User: The target is opine dehydrogenase from an Armatimonadota bacterium.

Target sequence: MAAIPAHRTPEVVGKLRTVFPQFVPGDNVMKTSLDNIGAIFHPAVTVLNAARIESTNGNFDFYTEGITSSVAIILESMDKERVHVAESLGFRAMTAREWLYTAYDANGRTLFEAIRNNRGYDNIKAPKTTFTRYITEDIPMSLVPIASLGQLSHVPTPTIDSIIMLGSLLHQTDYMSAGRSVKHMGLENMDLKNIRRFILEGEL

Starting binder: SNRLRVVKTYEFRQKSKEKADNVEFLVRLGKAFLPGGIEIERREEPDGYIVAIVSVVVPEGFKEKHIKKLERNVELAIKYNQ

Here is the predicted structure of the unmutated complex.
């Protein structure tokens, strides 16, 4: 596809700006989509705050009220699992804490402290219902792939698996079976070297 | 608050659901493990084509080496699923 040289055409740029401003409301329209750890954070925080979402119709601050110290411990456990899967594929992934420092100058000895020091998370409201893309997309399209790669490379992901199961129960949908695992994408026979080369070097 | 910039935008058109799913899978895999931001939006058009718009979006001052890896991830995912 020759789209890369054509990426600078006014038509392509115009479509991007139209899509982004209209689909992500609020003053920080691209923040939730810029987290390389958003695939971990969004489904976990949503699942762990499901009762609060339903009882308040999402009327609370998703990050600053939804991520307490206990929730952050769970997020950090999931992040370690993600990093271990990356290591099993032969490369080092940036941790959530490192990413927050790099992207936002948000520093902390723990993930909880780093999140609290990120002013970019202020005043972002929770979803109004649990039927949000944070579960319907991020679980099957992000958490399941990570867990599937963990199975392929023999790296346990029990915390990620637990969030998949709880999200599946909330929606009475088996996201593990419906999700985009290496098997469902027909990639289960791909050599781990080739997966690593794609992620790390951009080659297949 | 950090200032954000769009580094590059890609459009992928494909009638094959399998190939469109492969592009999205590979892009999301890069998003999960590479530092930075990738946005993906996809829709089915009336003529049966699946259109995906993929954008690399990063904060100002984000390291060039990470930007290049995000770009290569998206470019390769599209290239091998045309």
């Amino acid at each position: 596809m020759a789209a890369i040289p054509a990426h600078r055409t006014p038509e392509v740029v115009g479509k991007l700006r139209t899509v982004f401003p209209q689909f992500v409301p609020g003053d920080n329209v691209m923040k939730t989509s810029l987290d390389n750890i958003g695939a971990i954070f969004h489904p976990a925080v949503t699942v762990l705050n499901a009762a609060r979402i339903e009882s308040t119709n999402g009327n609370f601050d998703f990050y600053t009220e939804g991520i307490t110290s206990s929730v952050a411990i769970i997020l950090e456990s999931m992040d370690k699992e993600r990093v271990h899967v990356a290591e099993s594929l032969g490369f080092r992934a940036m941790t959530a804490r490192e990413w927050l420092y790099t992207a936002y100058d948000a520093n902390g000895r723990t993930l909880f402290e780093a999140i609290r020091n990120n002013r970019g998370y202020d005043n972002i409201k929770a979803p109004k219902t649990t039927f949000t893309r944070y579960i319907t997309e991020d679980i099957p399209m992000s958490l399941v792939p990570i867990a599937s790669l963990g199975q392929l490379s023999h790296v346990p992901t029990p915390t990620i698996d637990s969030i998949i199961m709880l999200g599946s129960l909330l929606h009475q949908t088996d996201y593990m079976s419906a999700g985009r695992s290496v098997k469902h994408m027909g990639l289960e026979n791909m050599d781990l070297k080739n997966i690593r080369r794609f992620i790390l070097e951009g080659e297949l | 608050s950090n200032r954000l910039r769009v580094v590059k935008t890609y459009e992928f058109r494909q009638k094959s659901k399998e190939k469109a799913d492969n592009v999205e899978f590979l892009v999301r895999l890069g998003k999960a493990f590479l530092p930075g931001g990738i946005e993906i939006e996809r829709r089915e058009e009336p003529d049966g084509y699946i259109v995906a718009i993929v954008s690399v979006v990063v904060p100002e001052g984000f390291k060039e080496k990470h930007i290049k890896k995000l770009e290569r991830n998206v470019e390769l995912a599209i290239k091998y699923n045309q």

Every structure and outcome here is a computed prediction, not an experimental result. After the binder mutation Ala32Leu, does binding go down?

Expert: No, predicted binding stays level. Leucine keeps alanine's backbone hydrogen bond to target Arg82 and contact with Ile146, and also reaches Ser142. However, the pose shifts and binder Thr9 leaves target Leu16, perhaps offsetting the gain. The starting design remains the template for the next round.

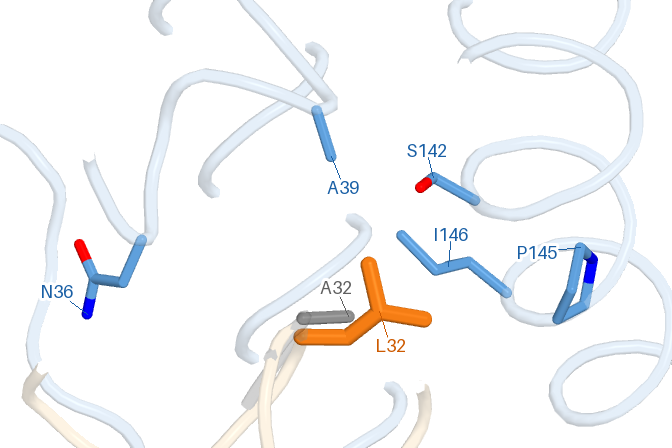
Ala32Leu near target Ser142, Pro145 and Ile146, with the old side chain gray, the new one orange and target residues blue. Here and below, any dashes link polar atoms that lie close in one sampled model; the discussion ignores those that don't recur across predictions.

User: Is complex formation favoured or disfavoured by Gly37Pro?

Expert: Disfavoured, in the prediction. Gly37 only grazes target Leu34, and proline leaves no reliable pose. Its rigid ring may not suit the binder's second strand. Glycine stays.

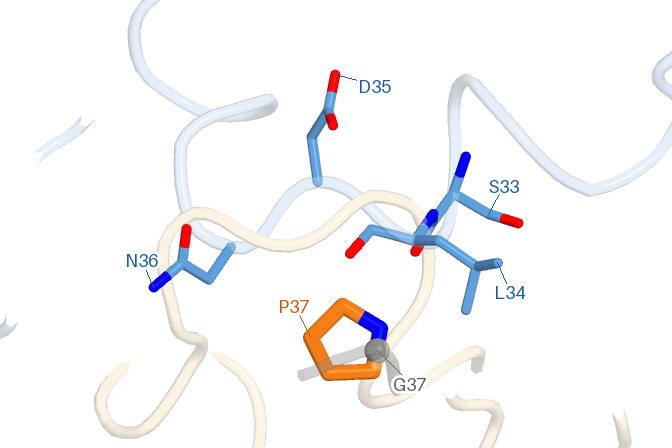
Gly37Pro, overlaid on the earlier pose, near target Leu34 and Asn36.

User: Would His66Met make the binder better?

Expert: Probably not; predicted binding looks worse, so histidine stays. This second-helix residue hardly meets target Met94, which does little to explain why the variant's placement becomes uncertain.

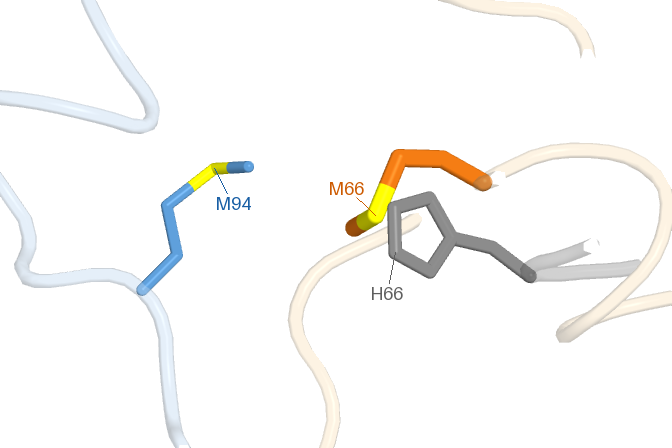
His66Met beside target Met94.

User: Does Tyr80Lys favour or disfavour binding?

Expert: It favours binding in the model and enters the template. Both side chains rest against target Leu204, but the pose shifts and binder Pro59 gains target Trp99. Flexible lysine may let the binder settle more comfortably.

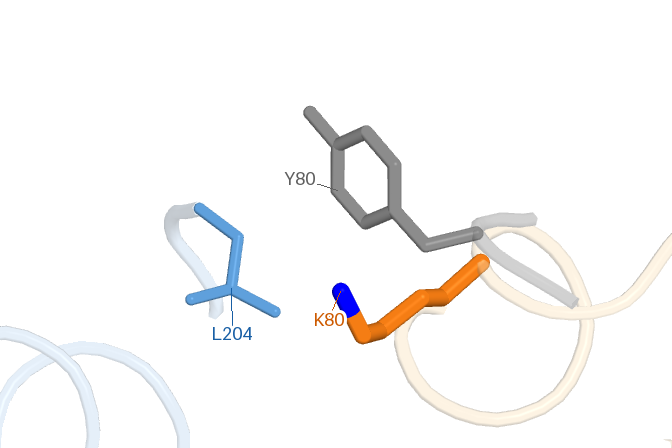
Tyr80Lys beside target Leu204.

User: Do Lys8Leu and Arg28Tyr together strengthen binding?

Expert: No, predicted binding gets weaker, and neither is kept. Position 8 remains marginal. In the first helix, tyrosine preserves Arg28's contact with target Met141 but reduces its salt bridge with Glu137 to a hydrogen bond. The binder's strands also lose target Met30, Leu16 and Leu34 contacts while gaining Thr32. The missing charge may matter, though neither mutation is isolated.

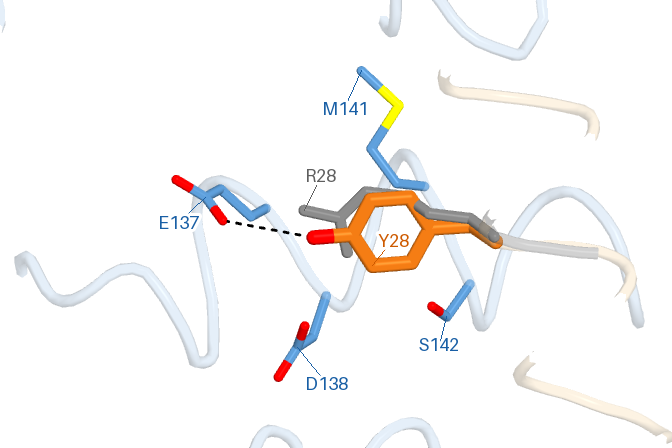
Arg28Tyr near target Glu137, Asp138 and Met141.

User: Tell me whether Leu29Ala with Asn73Glu affects binding.

Expert: It seems to: predicted binding weakens sharply, with no dependable pose. Binder Leu29 lies against target Ile199, and Asn73 against Phe198. Shrinking one and charging the other could both hurt on this hydrophobic surface. The template stands.

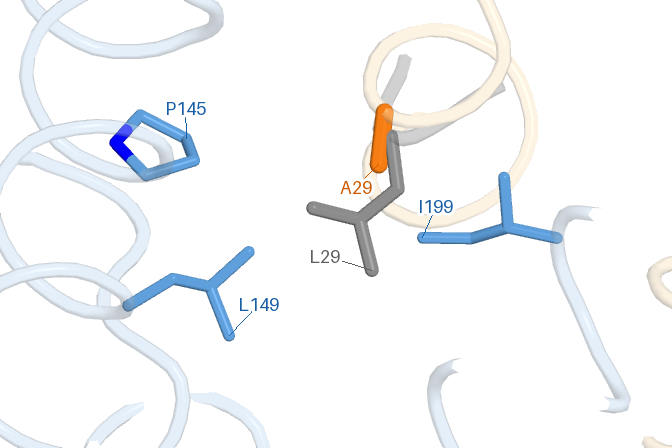
Leu29Ala, overlaid on the earlier pose, near target Pro145, Leu149 and Ile199.

User: After Lys8Ile and Glu24Arg, does binding go down?

Expert: Yes, predicted binding drops steeply, and both are discarded. Binder Lys8 only brushes target Ala3, while Glu24 leans on Met141. The variant has no trustworthy pose. Reversing a first-helix charge might be responsible, but the contacts don't settle it.

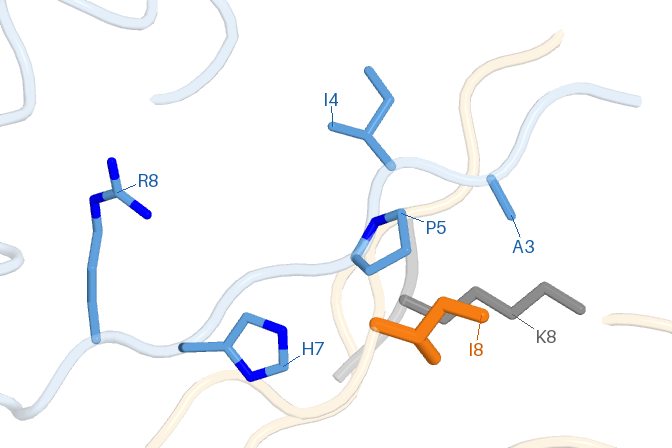
Lys8Ile near target Ala3, Ile4 and Pro5.

User: Is complex formation favoured or disfavoured by Leu26Ala with Phe62Met?

Expert: Strongly disfavoured in the model, which cannot place the variant convincingly. Binder Leu26 normally meets target Phe198, and loop residue Phe62 meets Trp99. Both mutations probably reduce hydrophobic contact with these rings. Neither is retained.

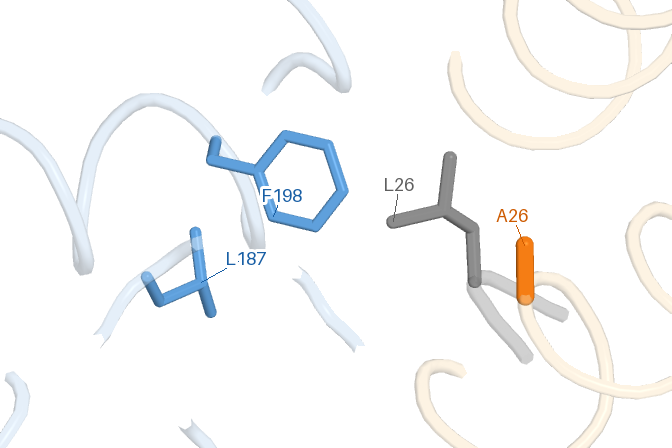
Leu26Ala near target Leu187 and Phe198.

User: Would Phe33Tyr with Ile40Leu make the binder better?

Expert: Probably not; the prediction looks worse, and the template is unchanged. Binder Phe33 sits among target Arg82, Val85, Ala86, Phe91, Leu149 and Ile199. Tyrosine hydrogen-bonds to Arg82's backbone and reaches Ala93, but loses Val85 and Leu149 as the pose shifts. Binder position 40 loses its faint touch on target Arg133. The largely nonpolar pocket may dislike a hydroxyl, though either mutation could contribute.

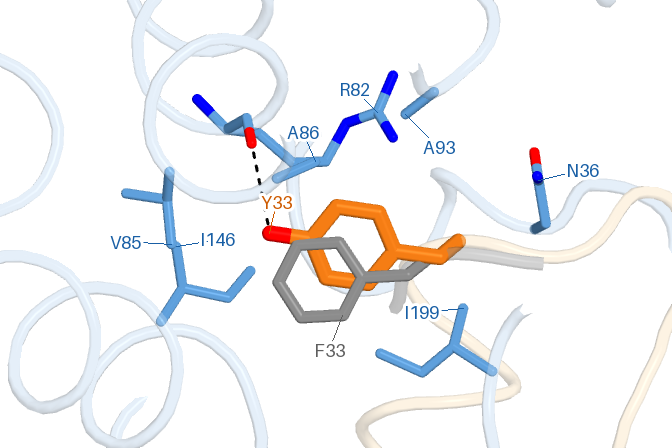
Phe33Tyr among target Arg82, Val85, Ala86 and Ile199.

User: Does Pro35Lys with Gly36Leu favour or disfavour binding?

Expert: It heavily disfavours predicted binding, and no credible pose emerges. In the template's loop, Pro35 touches target Met94, and Gly36 makes a backbone hydrogen bond with target Asn36. Proline's rigidity and glycine's freedom probably shape this turn. Both stay.

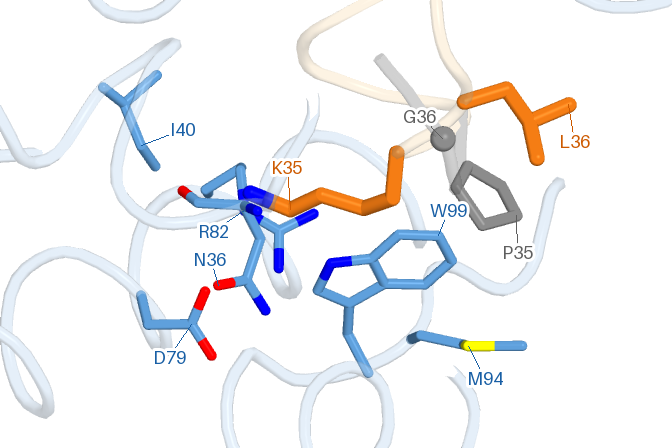
Pro35Lys and Gly36Leu near target Asn36, Met94 and Trp99.

User: Does Leu34Met strengthen binding?

Expert: No, modelled binding gets weaker and the placement becomes doubtful. The binder's Leu34 nestles against target Ile199, where branched leucine may fit better than longer, floppier methionine. Leucine stays.

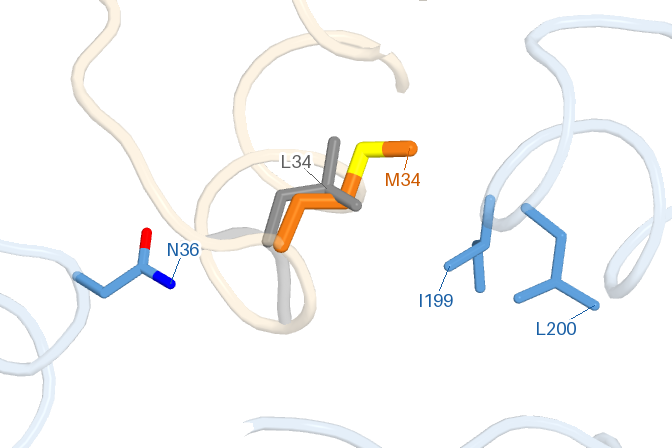
Leu34Met near target Asn36, Ile199 and Leu200.

User: Tell me whether Ile40Lys affects binding.

Expert: It seems to: predicted binding weakens greatly, leaving no reliable pose. Binder Ile40 scarcely reaches target Arg133, so lost contact explains little. Its strand may prefer a beta-branched residue, which lysine and the earlier leucine are not. Isoleucine is kept.

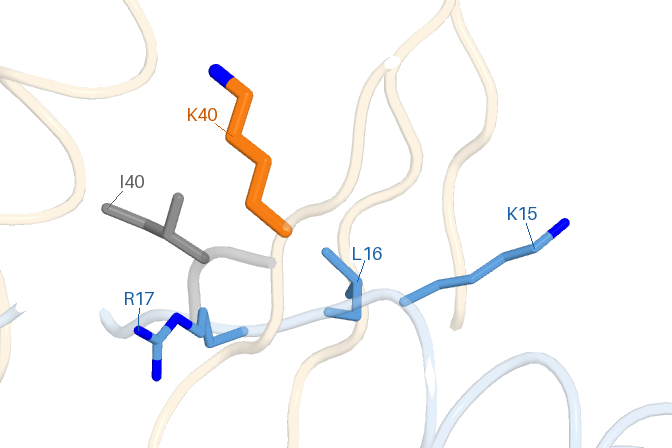
Ile40Lys near target Lys15, Leu16 and Arg17.

User: After Glu18Lys and Lys31Ser, does binding go down?

Expert: No, predicted binding rises substantially, and this becomes the template. Binder position 18 has no consistent contact either way. Lys31 only skims target Ser33 and Asn36, whereas serine touches target Leu34 and forms a backbone hydrogen bond with Asn36.

The pose shifts, costing some strand contacts but bringing binder Ser1, Asn2 and Arg3 against target Thr102 and Tyr104. A smaller residue may allow a closer approach, although the charge reversal at position 18 could also help.

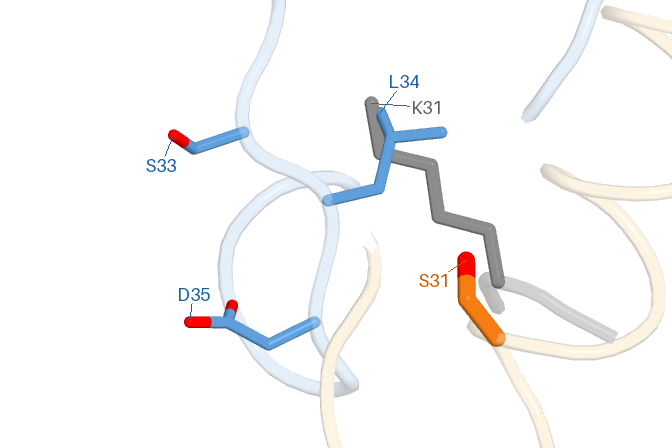
Lys31Ser near target Ser33, Leu34 and Asp35.

User: Is complex formation favoured or disfavoured by Leu34Met with Lys68Glu?

Expert: Strongly disfavoured, by prediction, so both are dropped. Methionine keeps the backbone bond to target Asn36 but loses leucine's contact with Phe91. Binder position 68 engages nothing steadily. Binder Arg3 also loses target Thr102, and Glu39 its salt bridge with target Lys31. This fits methionine's earlier setback, without clearing Lys68Glu.

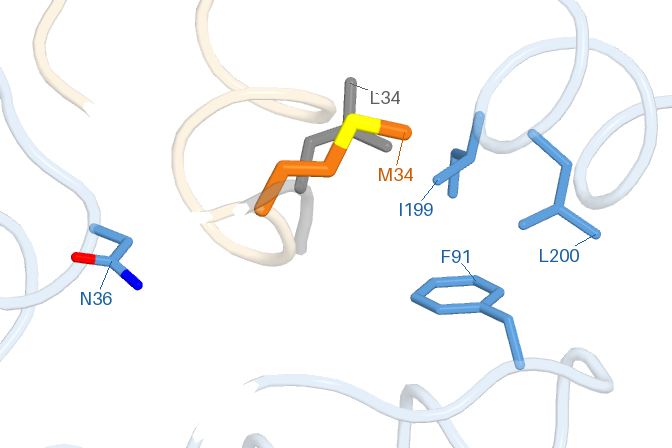
Leu34Met near target Asn36, Phe91 and Ile199.

User: Would Leu4Ile make the binder better?

Expert: Probably not; the prediction looks much worse. Leu4, on the first strand, touches target Trp99, Ala103 and Tyr104, while isoleucine keeps only Ala103. Neighbouring binder Arg3 loses its hydrogen bonds to target Thr102 and Ala103. Branching nearer the backbone seemingly fits poorly here, so leucine stays.

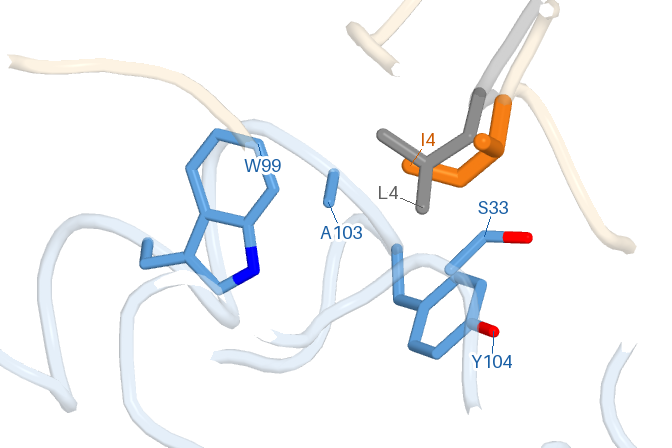
Leu4Ile near target Trp99, Ala103 and Tyr104.

User: Does Ala32Leu with Ile38Val favour or disfavour binding?

Expert: It favours predicted binding, and both join the template. Leu32 again adds target Ser142, while Val38 preserves isoleucine's backbone pairing with target Leu34. Binder Leu29 gains target Met185 and Phe198, and Arg3 bonds to Tyr101's backbone, though the second strand loses contacts elsewhere. Ala32Leu alone was neutral on an earlier template, so the gain could reflect valine, the combination or the new background.

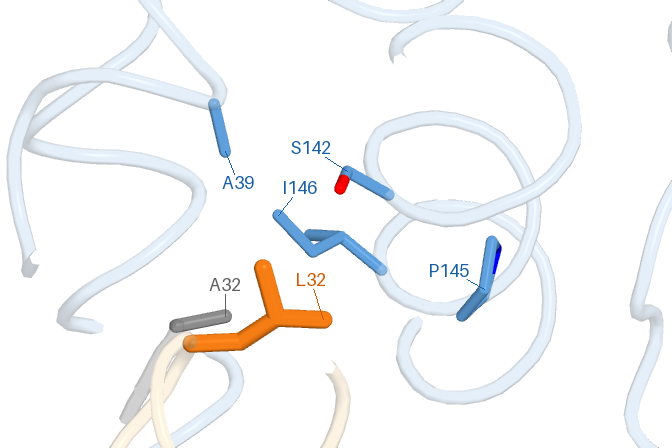
Ala32Leu near target Ser142, Pro145 and Ile146.

User: Do Gly36Pro and Leu76Gly strengthen binding?

Expert: No, predicted binding gets far weaker, and neither is adopted. Proline touches target Asp35 and Trp99 but loses glycine's backbone bond to Asn36. Gly76 hardly reaches target Glu201, which leucine rests against, and may loosen the second helix. The shifted binder also loses bonds from Ser1 and Arg3. Either mutation could be responsible.

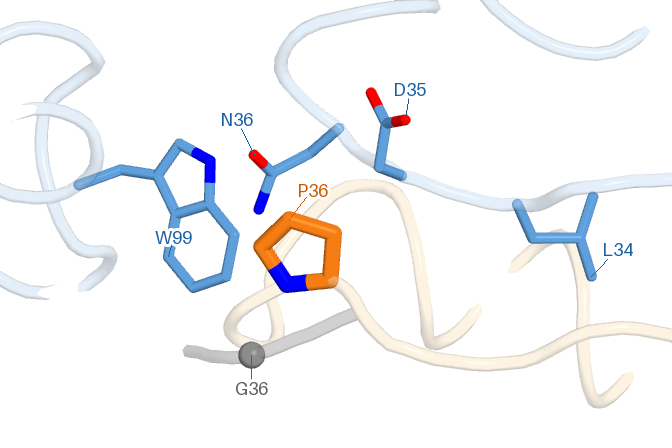
Gly36Pro near target Asp35, Asn36 and Trp99.

User: Tell me whether Asn2His with Ser31Ala affects binding.

Expert: It seems to: modelled binding weakens considerably, so the template holds. Histidine keeps Asn2's contact with target Tyr104 and adds hydrogen bonds to the Ala103 and Tyr104 backbones, but binder Ser1 and Arg3 lose theirs there. Alanine gives up serine's contact with target Leu34 and bond to Asn36. Smallness alone may not suffice at position 31, though the effects cannot be separated.

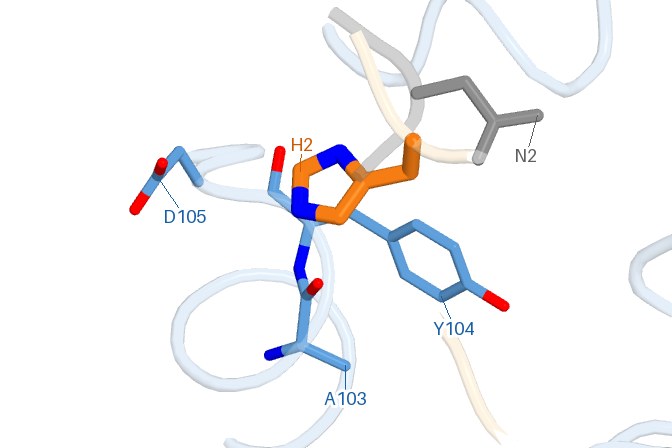
Asn2His near target Ala103, Tyr104 and Asp105.

User: Which design comes out best, and what does this target want?

Expert: The best carries Glu18Lys, Lys31Ser, Ala32Leu, Ile38Val and Tyr80Lys. It has a confidently modelled interface and is predicted to bind far better than the start.

Its sequence: SNRLRVVKTYEFRQKSKKKADNVEFLVRLGSLFLPGGVEIERREEPDGYIVAIVSVVVPEGFKEKHIKKLERNVELAIKKNQ

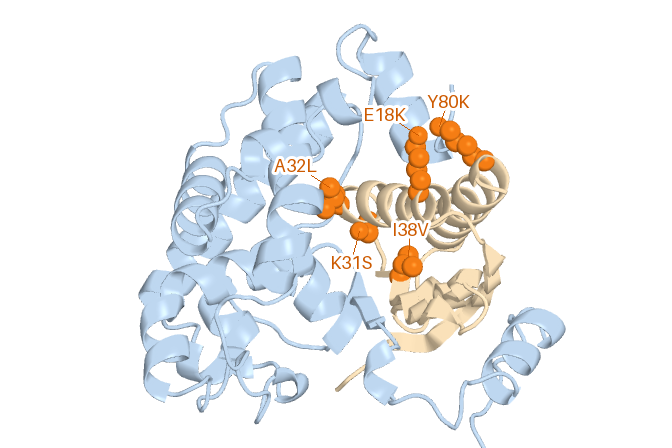
The final complex, with the target pale blue, the binder pale orange and changed side chains as orange spheres.

The predictions favour a hydrophobic first helix and adjoining loop. Binder Phe33 fills the pocket around target Val85, Phe91 and Ile199, flanked by Phe25, Leu26, Leu29, Leu32 and branched Leu34. Positively charged binder Arg28 pairs with target Glu137 and Asp138.

They also favour backbone hydrogen bonds: binder Ser31, Leu34 and Gly36 with target Asn36, the second strand with target residues 30 to 34, and the binder's N-terminus with target Tyr101 to Tyr104, supported by binder Leu4. Flexible lysine suits binder position 80.

The clearest things to avoid in the binder are isoleucine at 4, methionine at 34 or 66, proline at 37 and lysine at 40. Less certainly, since these come from paired mutations, the predictions discourage shrinking the helix leucines, adding a hydroxyl to Phe33, removing Arg28's charge or replacing Gly36.